# Minibinder design against elongation factor Tu

The target was elongation factor Tu, possibly just one domain of it.

Target sequence: MRDPDVEAIFKFIKPEDGGRKLCVSGYRPAHKVCENYLTTGIHHYYDKDIVYPGEFIWGTITFITPEYYPNCLWKGKIITIQEGRKIVGYAEIVKIFNKILRSDNKTEHDNGV

The starting design was a helical minibinder of 77 residues: SEFEFTEEMLDEVRKISRKVVKEWKADGDDDEAIISAAMGEIDDYFEDDLGFTPQQALNVDKKSEQLYNIIVSILNQ

Predicted complex (target, then binder):
Amino acid sequence: MRDPDVEAIFKFIKPEDGGRKLCVSGYRPAHKVCENYLTTGIHHYYDKDIVYPGEFIWGTITFITPEYYPNCLWKGKIITIQEGRKIVGYAEIVKIFNKILRSDNKTEHDNGV
Amino acid sequence: SEFEFTEEMLDEVRKISRKVVKEWKADGDDDEAIISAAMGEIDDYFEDDLGFTPQQALNVDKKSEQLYNIIVSILNQ
């Protein structure tokens, strides 16, 4: 298995609100990594084999095609976790290991208009 | 692993995958949306139709790569 691309904090929506009952390492949902762009990533959760909604869970994501969306992630960004159009959770990016994904926001916005 | 999908389970997984792929391609959805939607419906099949407990559902997730590959194969047909 390829080295992880990011470290993240996960929070899953409870099943009564439409989310999953549980997740395990190897879960490979879609993530909205930038506007109108969903991509599969594989989760690995620290400390537990089974994780449940309602708690903040630390782990990693390994994306299947990170080269297709360079420079779109930064520390503190929150991306969705989805099954089709249904949001089942969120991931807050804590650390970016794969430099191709890193945006440091060095470019100023064009102008202040 | 001790858990294996039966042929009946895999036939239903393929049936669900073909249905989702056909419907969502007609709507113009991208591949990753289609794959994740199919995975969600497959999870519902195991939980609702087969009555899998959370512990049994863990076995499905541990083998999710096999299901993912089936969906991708159908998507590319």

The site combined target loops, including R20 to R28, I50, G84 and R85, with strand residues such as A30, L38 to T40 and E83. All structures and outcomes here were computed, not measured. Each step mutated the incumbent, the best design so far.

## 1. D43L

D43, in binder helix 2, formed a salt bridge with target R20. The D43L variant was predicted to gain a great deal of affinity and became the incumbent. Leucine packed against target R20 and Y27, while binder D44 took up the salt bridge. The design probably gained nonpolar contact without giving up the charge pairing.

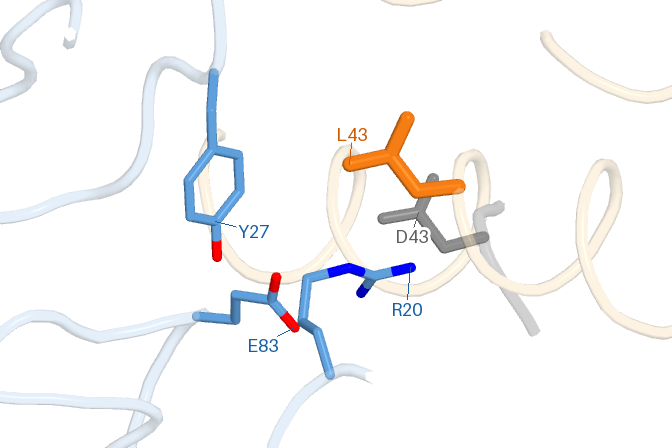
D43L beside target R20, Y27 and E83, with the old side chain gray, the new one orange and target residues blue. Each close-up shows one of several predicted models, with close polar atoms joined by dashes; the text counts only contacts that most of the models share.

## 2. G40Y, A57I and Y68D

Binder G40, in helix 2, grazed target R20 and E83. In helix 3, A57 grazed target L22 and V24, and Y68 lay against target R28 and T40. With all three mutations, the modelled complex was far less stable. No reliable pose emerged. Crowding at binder position 40 or loss of the Y68 ring could have been responsible, but the effects were not separated.

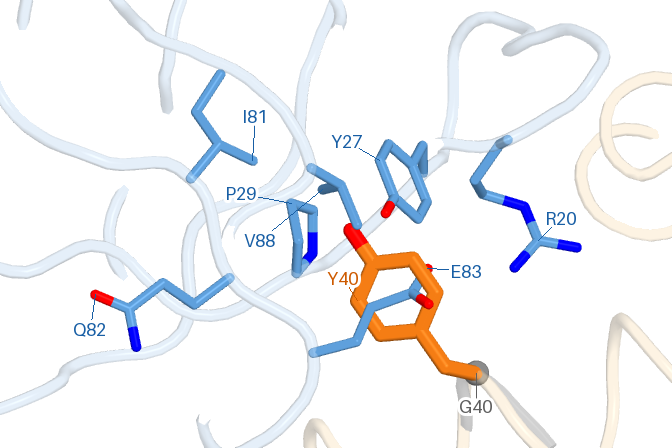
G40Y, overlaid on the earlier design's pose, near target R20, Y27 and E83.

## 3. S36H

S36, in binder helix 2, sat against target A30 and E83 and hydrogen-bonded to the backbone of target G84. In the prediction, S36H performed far worse than the incumbent. The binder could not be placed with confidence, suggesting that a ring did not fit the serine's niche.

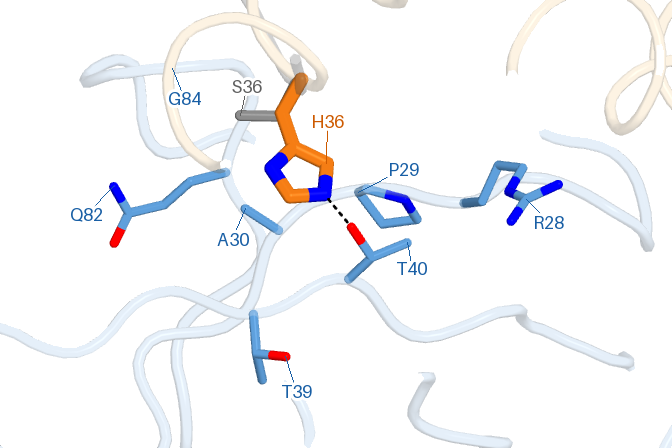
S36H among target A30, T40, Q82 and G84.

## 4. D61Y

D61, in binder helix 3, rested on target V24. The model indicated that D61Y greatly strengthened the interface, and the mutation was carried forward. Tyrosine packed on target V24 and Y27 and hydrogen-bonded to R20. Its ring probably suited this nonpolar patch better than a carboxylate, while its hydroxyl offered a polar partner.

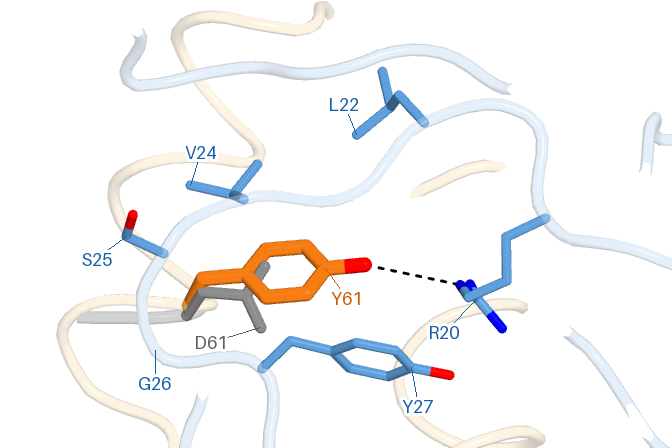
D61Y with target R20, V24 and Y27.

## 5. S36R

This step put arginine in place of binder S36, which contacted target A30, E83 and the G84 backbone. The variant was predicted to bind far worse. It had no dependable pose, despite the chance to pair with target E83. As with histidine, the likely cause was excess bulk and loss of the serine's hydrogen bond.

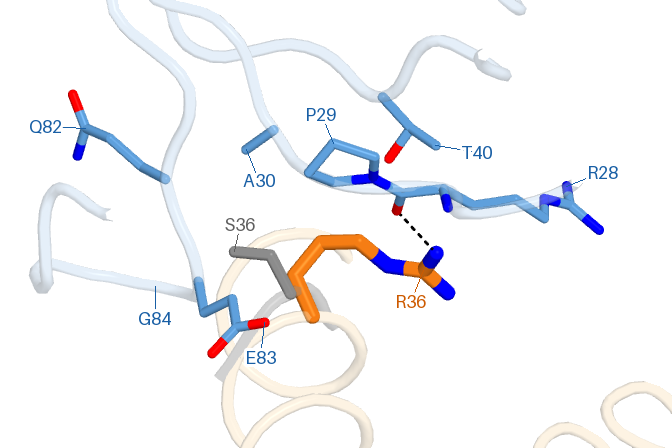
S36R near target A30, E83 and G84.

## 6. Q55N

Q55, in binder helix 3, only brushed target I50. The Q55N variant was predicted to keep about the same affinity and was not adopted. The shorter amide brushed I50 too, so this marginal contact seemed to matter little.

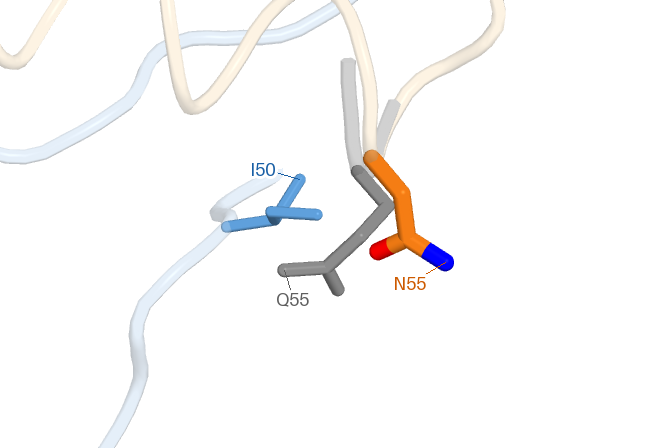
Q55N next to target I50.

## 7. S64M

S64, in binder helix 3, hydrogen-bonded to the target's G26 backbone and to R28, against which it also packed. With S64M, the complex was expected to be about as stable as before, and serine stayed. Methionine lay against target Y27 and R28, so added packing may have offset the lost hydrogen bonds.

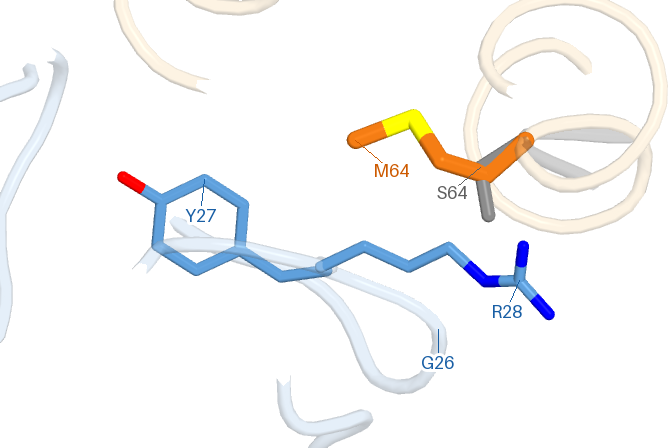
S64M with target G26, Y27 and R28.

## 8. A33V

A33, in binder helix 2, lightly touched target L38 and G84. The A33V variant performed on par with the incumbent in the model and was set aside. Valine packed on target G84, but binder D27 lost a salt bridge with target R85. The two effects may have cancelled.

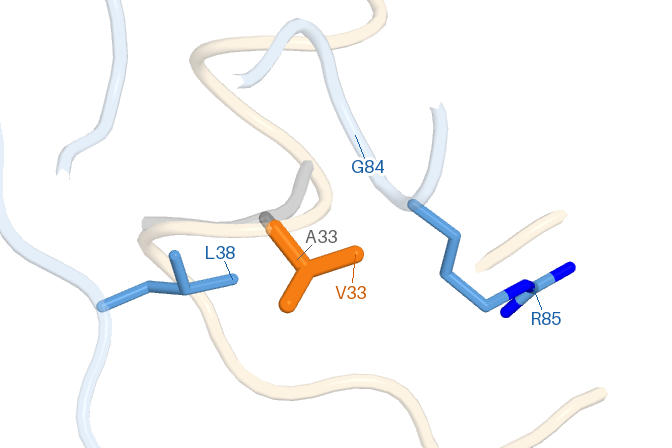
A33V near target L38, G84 and R85.

## 9. E32M, A37Y and D44L

These mutations lay in binder helix 2. E32 packed on target L38 and T39 and hydrogen-bonded to the side chain and backbone of T40. A37 skimmed target E83 and G84, and D44 paired with target R20. The model indicated that the combination weakened the interface.

Methionine contacted target L38, T39 and I64, and tyrosine met target E83. However, the T40 hydrogen bonds vanished, leucine found no steady partner, and binder S64 stopped packing on target R28. The polar losses plausibly outweighed the new packing, though no mutation was isolated.

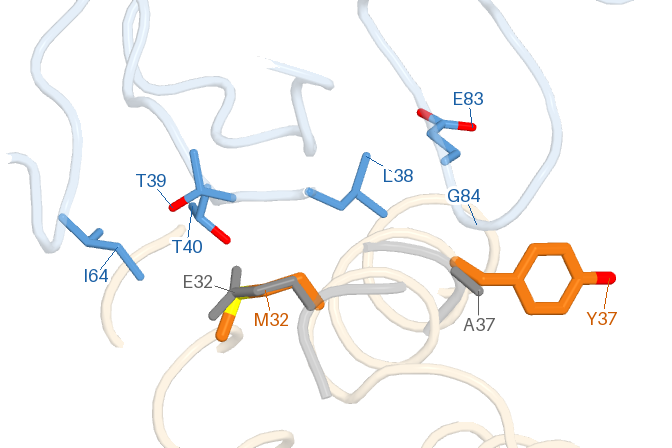
E32M and A37Y with target L38, T39, T40, I64 and E83.

## 10. A33S

Serine replaced binder A33, at the fringe of target L38 and G84. The variant was predicted to bind no differently, and alanine remained. Serine made only glancing contact with target L38, G84 and R85, apparently leaving its hydroxyl little to do.

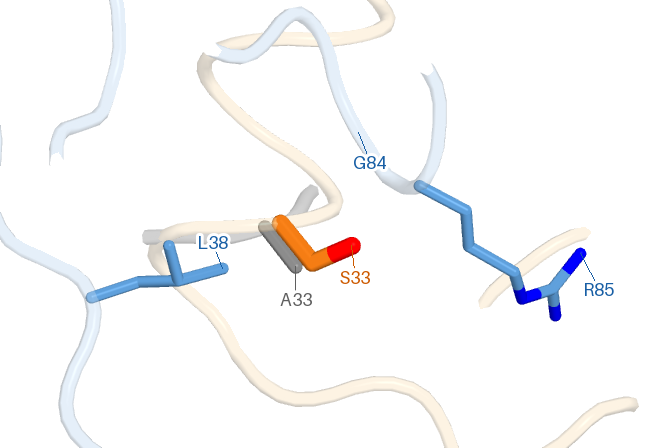
A33S beside target L38, G84 and R85.

## 11. E32R, E65S and Y68F

Binder E32 lay along target L38 and T39 and hydrogen-bonded to T40. In helix 3, E65 packed on target R28 and Y68 on target T40. The triple variant lost predicted affinity. Arginine retained only target L38, serine hardly reached target R28, and phenylalanine packed on R28 instead of T40. Losing the hold on T40 was one possible cause, but any of the mutations could have contributed.

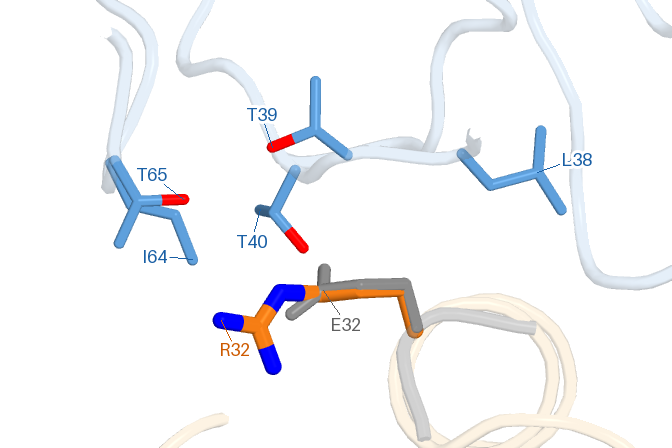
E32R near target L38, T39 and T40.

## 12. Y61W

Binder Y61 hydrogen-bonded to target R20 and covered V24 and Y27. With Y61W, the modelled complex was less stable. Tryptophan spread over target R20, L22, C23, V24 and Y27, and binder E65 gained a salt bridge with target R28. Yet the R20 hydrogen bond disappeared, as did binder S64's packing on R28. Tyrosine's shape and hydroxyl apparently counted for more than broader coverage.

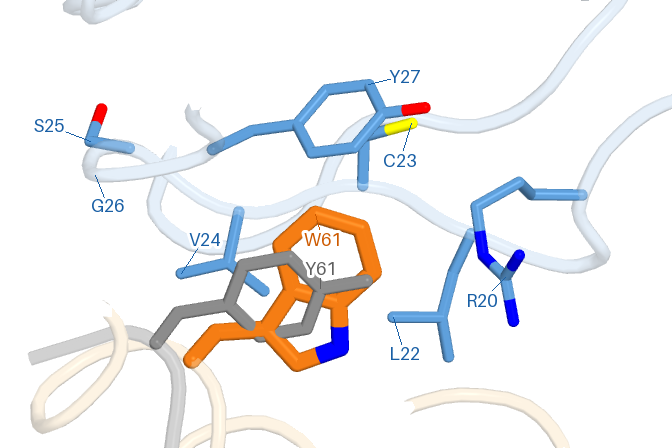
Y61W against target R20, L22, C23, V24 and Y27.

## 13. Q55N, L58V and I71V

In binder helix 3, Q55 brushed target I50, L58 packed on target V24, D49 and I50, and I71 had no lasting target contact. The variant was predicted to outperform the incumbent and replaced it, with all three mutations kept.

N55 still brushed target I50, V58 kept target V24 and I50 but left D49, and V71 stayed clear of the target. Binder M39 newly packed on target R28. Q55N alone had been neutral, so the smaller valines may have let the helices settle, but the contacts did not establish a cause.

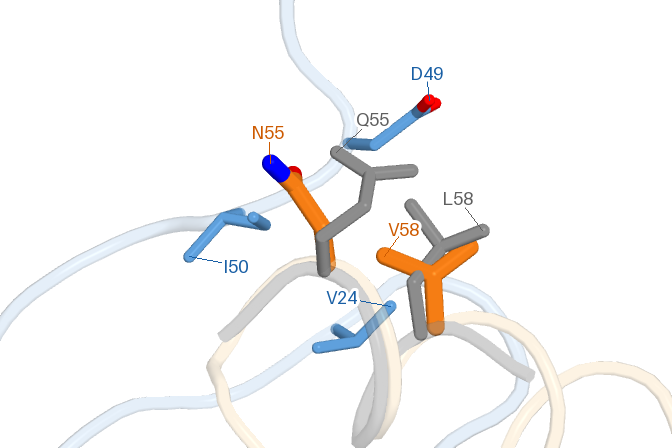
L58V and Q55N with target V24, D49 and I50.

## 14. A33V

A33V was tried on the new incumbent, where binder A33 still grazed target L38 and G84. The model left the interface about as strong as before, and the mutation was dropped. Valine again packed on target G84, a contact that seemed to add little.

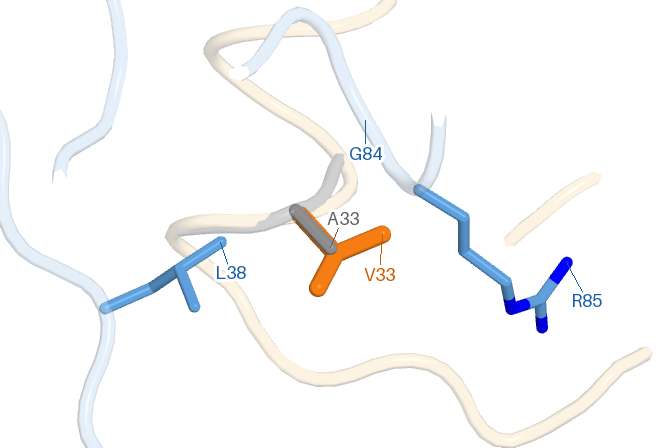
A33V with target L38, G84 and R85.

## 15. A33L, E47N and D48R

In binder helix 2, A33 skimmed target L38 and G84, while E47 and D48 formed salt bridges with target R20 and K21, respectively. The variant was predicted to bind worse. Leucine packed on target L38, G84 and R85, and the backbone of binder G40 hydrogen-bonded to target R20. However, asparagine scarcely reached R20 and arginine had no stable contact. Removing acids opposite a basic loop was a likely cost, though it was not tested separately.

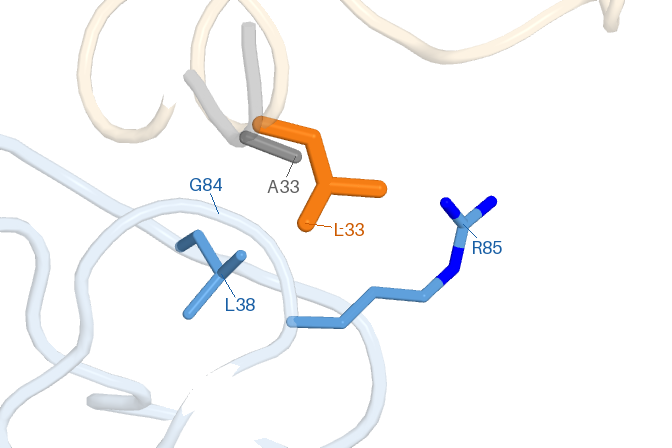
A33L near target L38, G84 and R85.

## 16. S64M

S64M was revisited, with binder S64 still hydrogen-bonded to target R28 and the G26 backbone. The variant kept roughly the same predicted affinity and was not retained. Methionine packed on target Y27 and R28, while binder M39 lost its R28 contact. The exchange again appeared to be even.

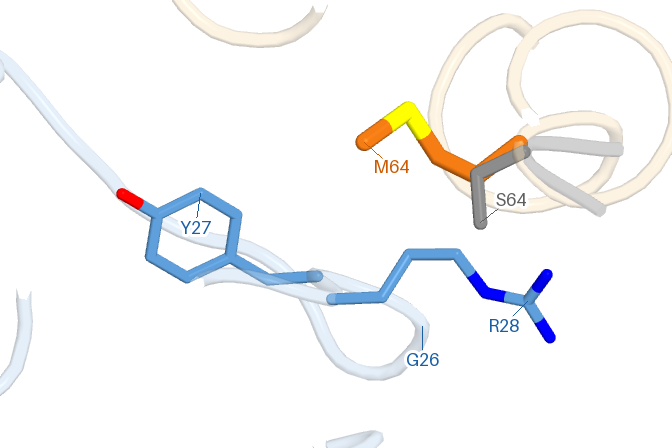
S64M beside target G26, Y27 and R28.

## 17. A57M

Binder A57, in helix 3, had no consistent target contact in the incumbent. With A57M, the complex was expected to be about equally stable, so the incumbent stood. Methionine just reached target L22. Binder E47 gained packing on target K21, and binder Y61 gained packing on target C23 and a hydrogen bond to the L22 backbone. The contacts did not explain why these additions brought no benefit.

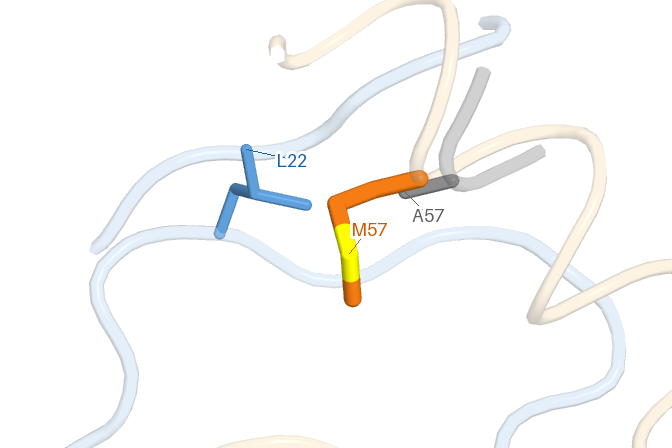
A57M next to target L22.

## The final design

The best design came from step 13 and carried D43L, Q55N, L58V, D61Y and I71V. It was predicted to bind far better than the starting design, with a confidently modelled interface.

Final sequence: SEFEFTEEMLDEVRKISRKVVKEWKADGDDDEAIISAAMGEILDYFEDDLGFTPNQAVNVYKKSEQLYNIVVSILNQ

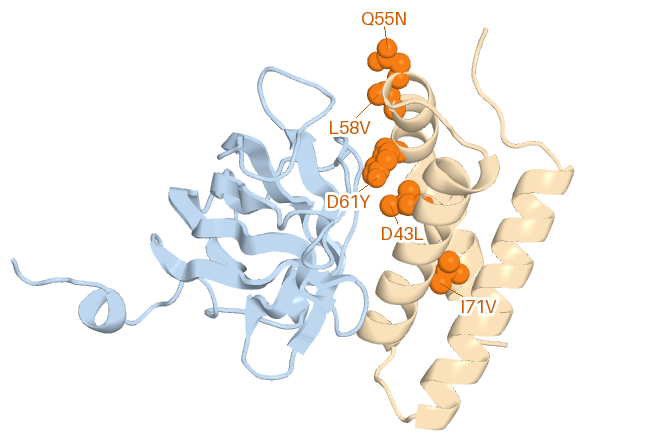
The final complex, with the target pale blue, the binder pale orange and side chains that differ from the start as orange spheres.

## What the target wanted

The predictions favored nonpolar packing around target V24 and Y27, supplied by binder L43 and Y61, with V58 spanning target V24 and I50. At binder position 61, tyrosine, which also hydrogen-bonded to target R20, was preferred to aspartate or tryptophan.

They also favored small S36 against the target's G84 backbone. Evidence from combined mutations supported keeping binder E32 at target T40, and acidic D44, E47 and D48 opposite target R20 and K21. Binder W24 and D29 held target R85, while binder M39, S64, E65 and Y68 surrounded target R28.

Binder positions 33, 55, 57 and 64 tolerated the single mutations tried, without predicted gain. The predictions argued against bulk at binder position 36 and the combination of G40Y, A57I and Y68D, and more tentatively against trading away the acidic contacts for extra packing.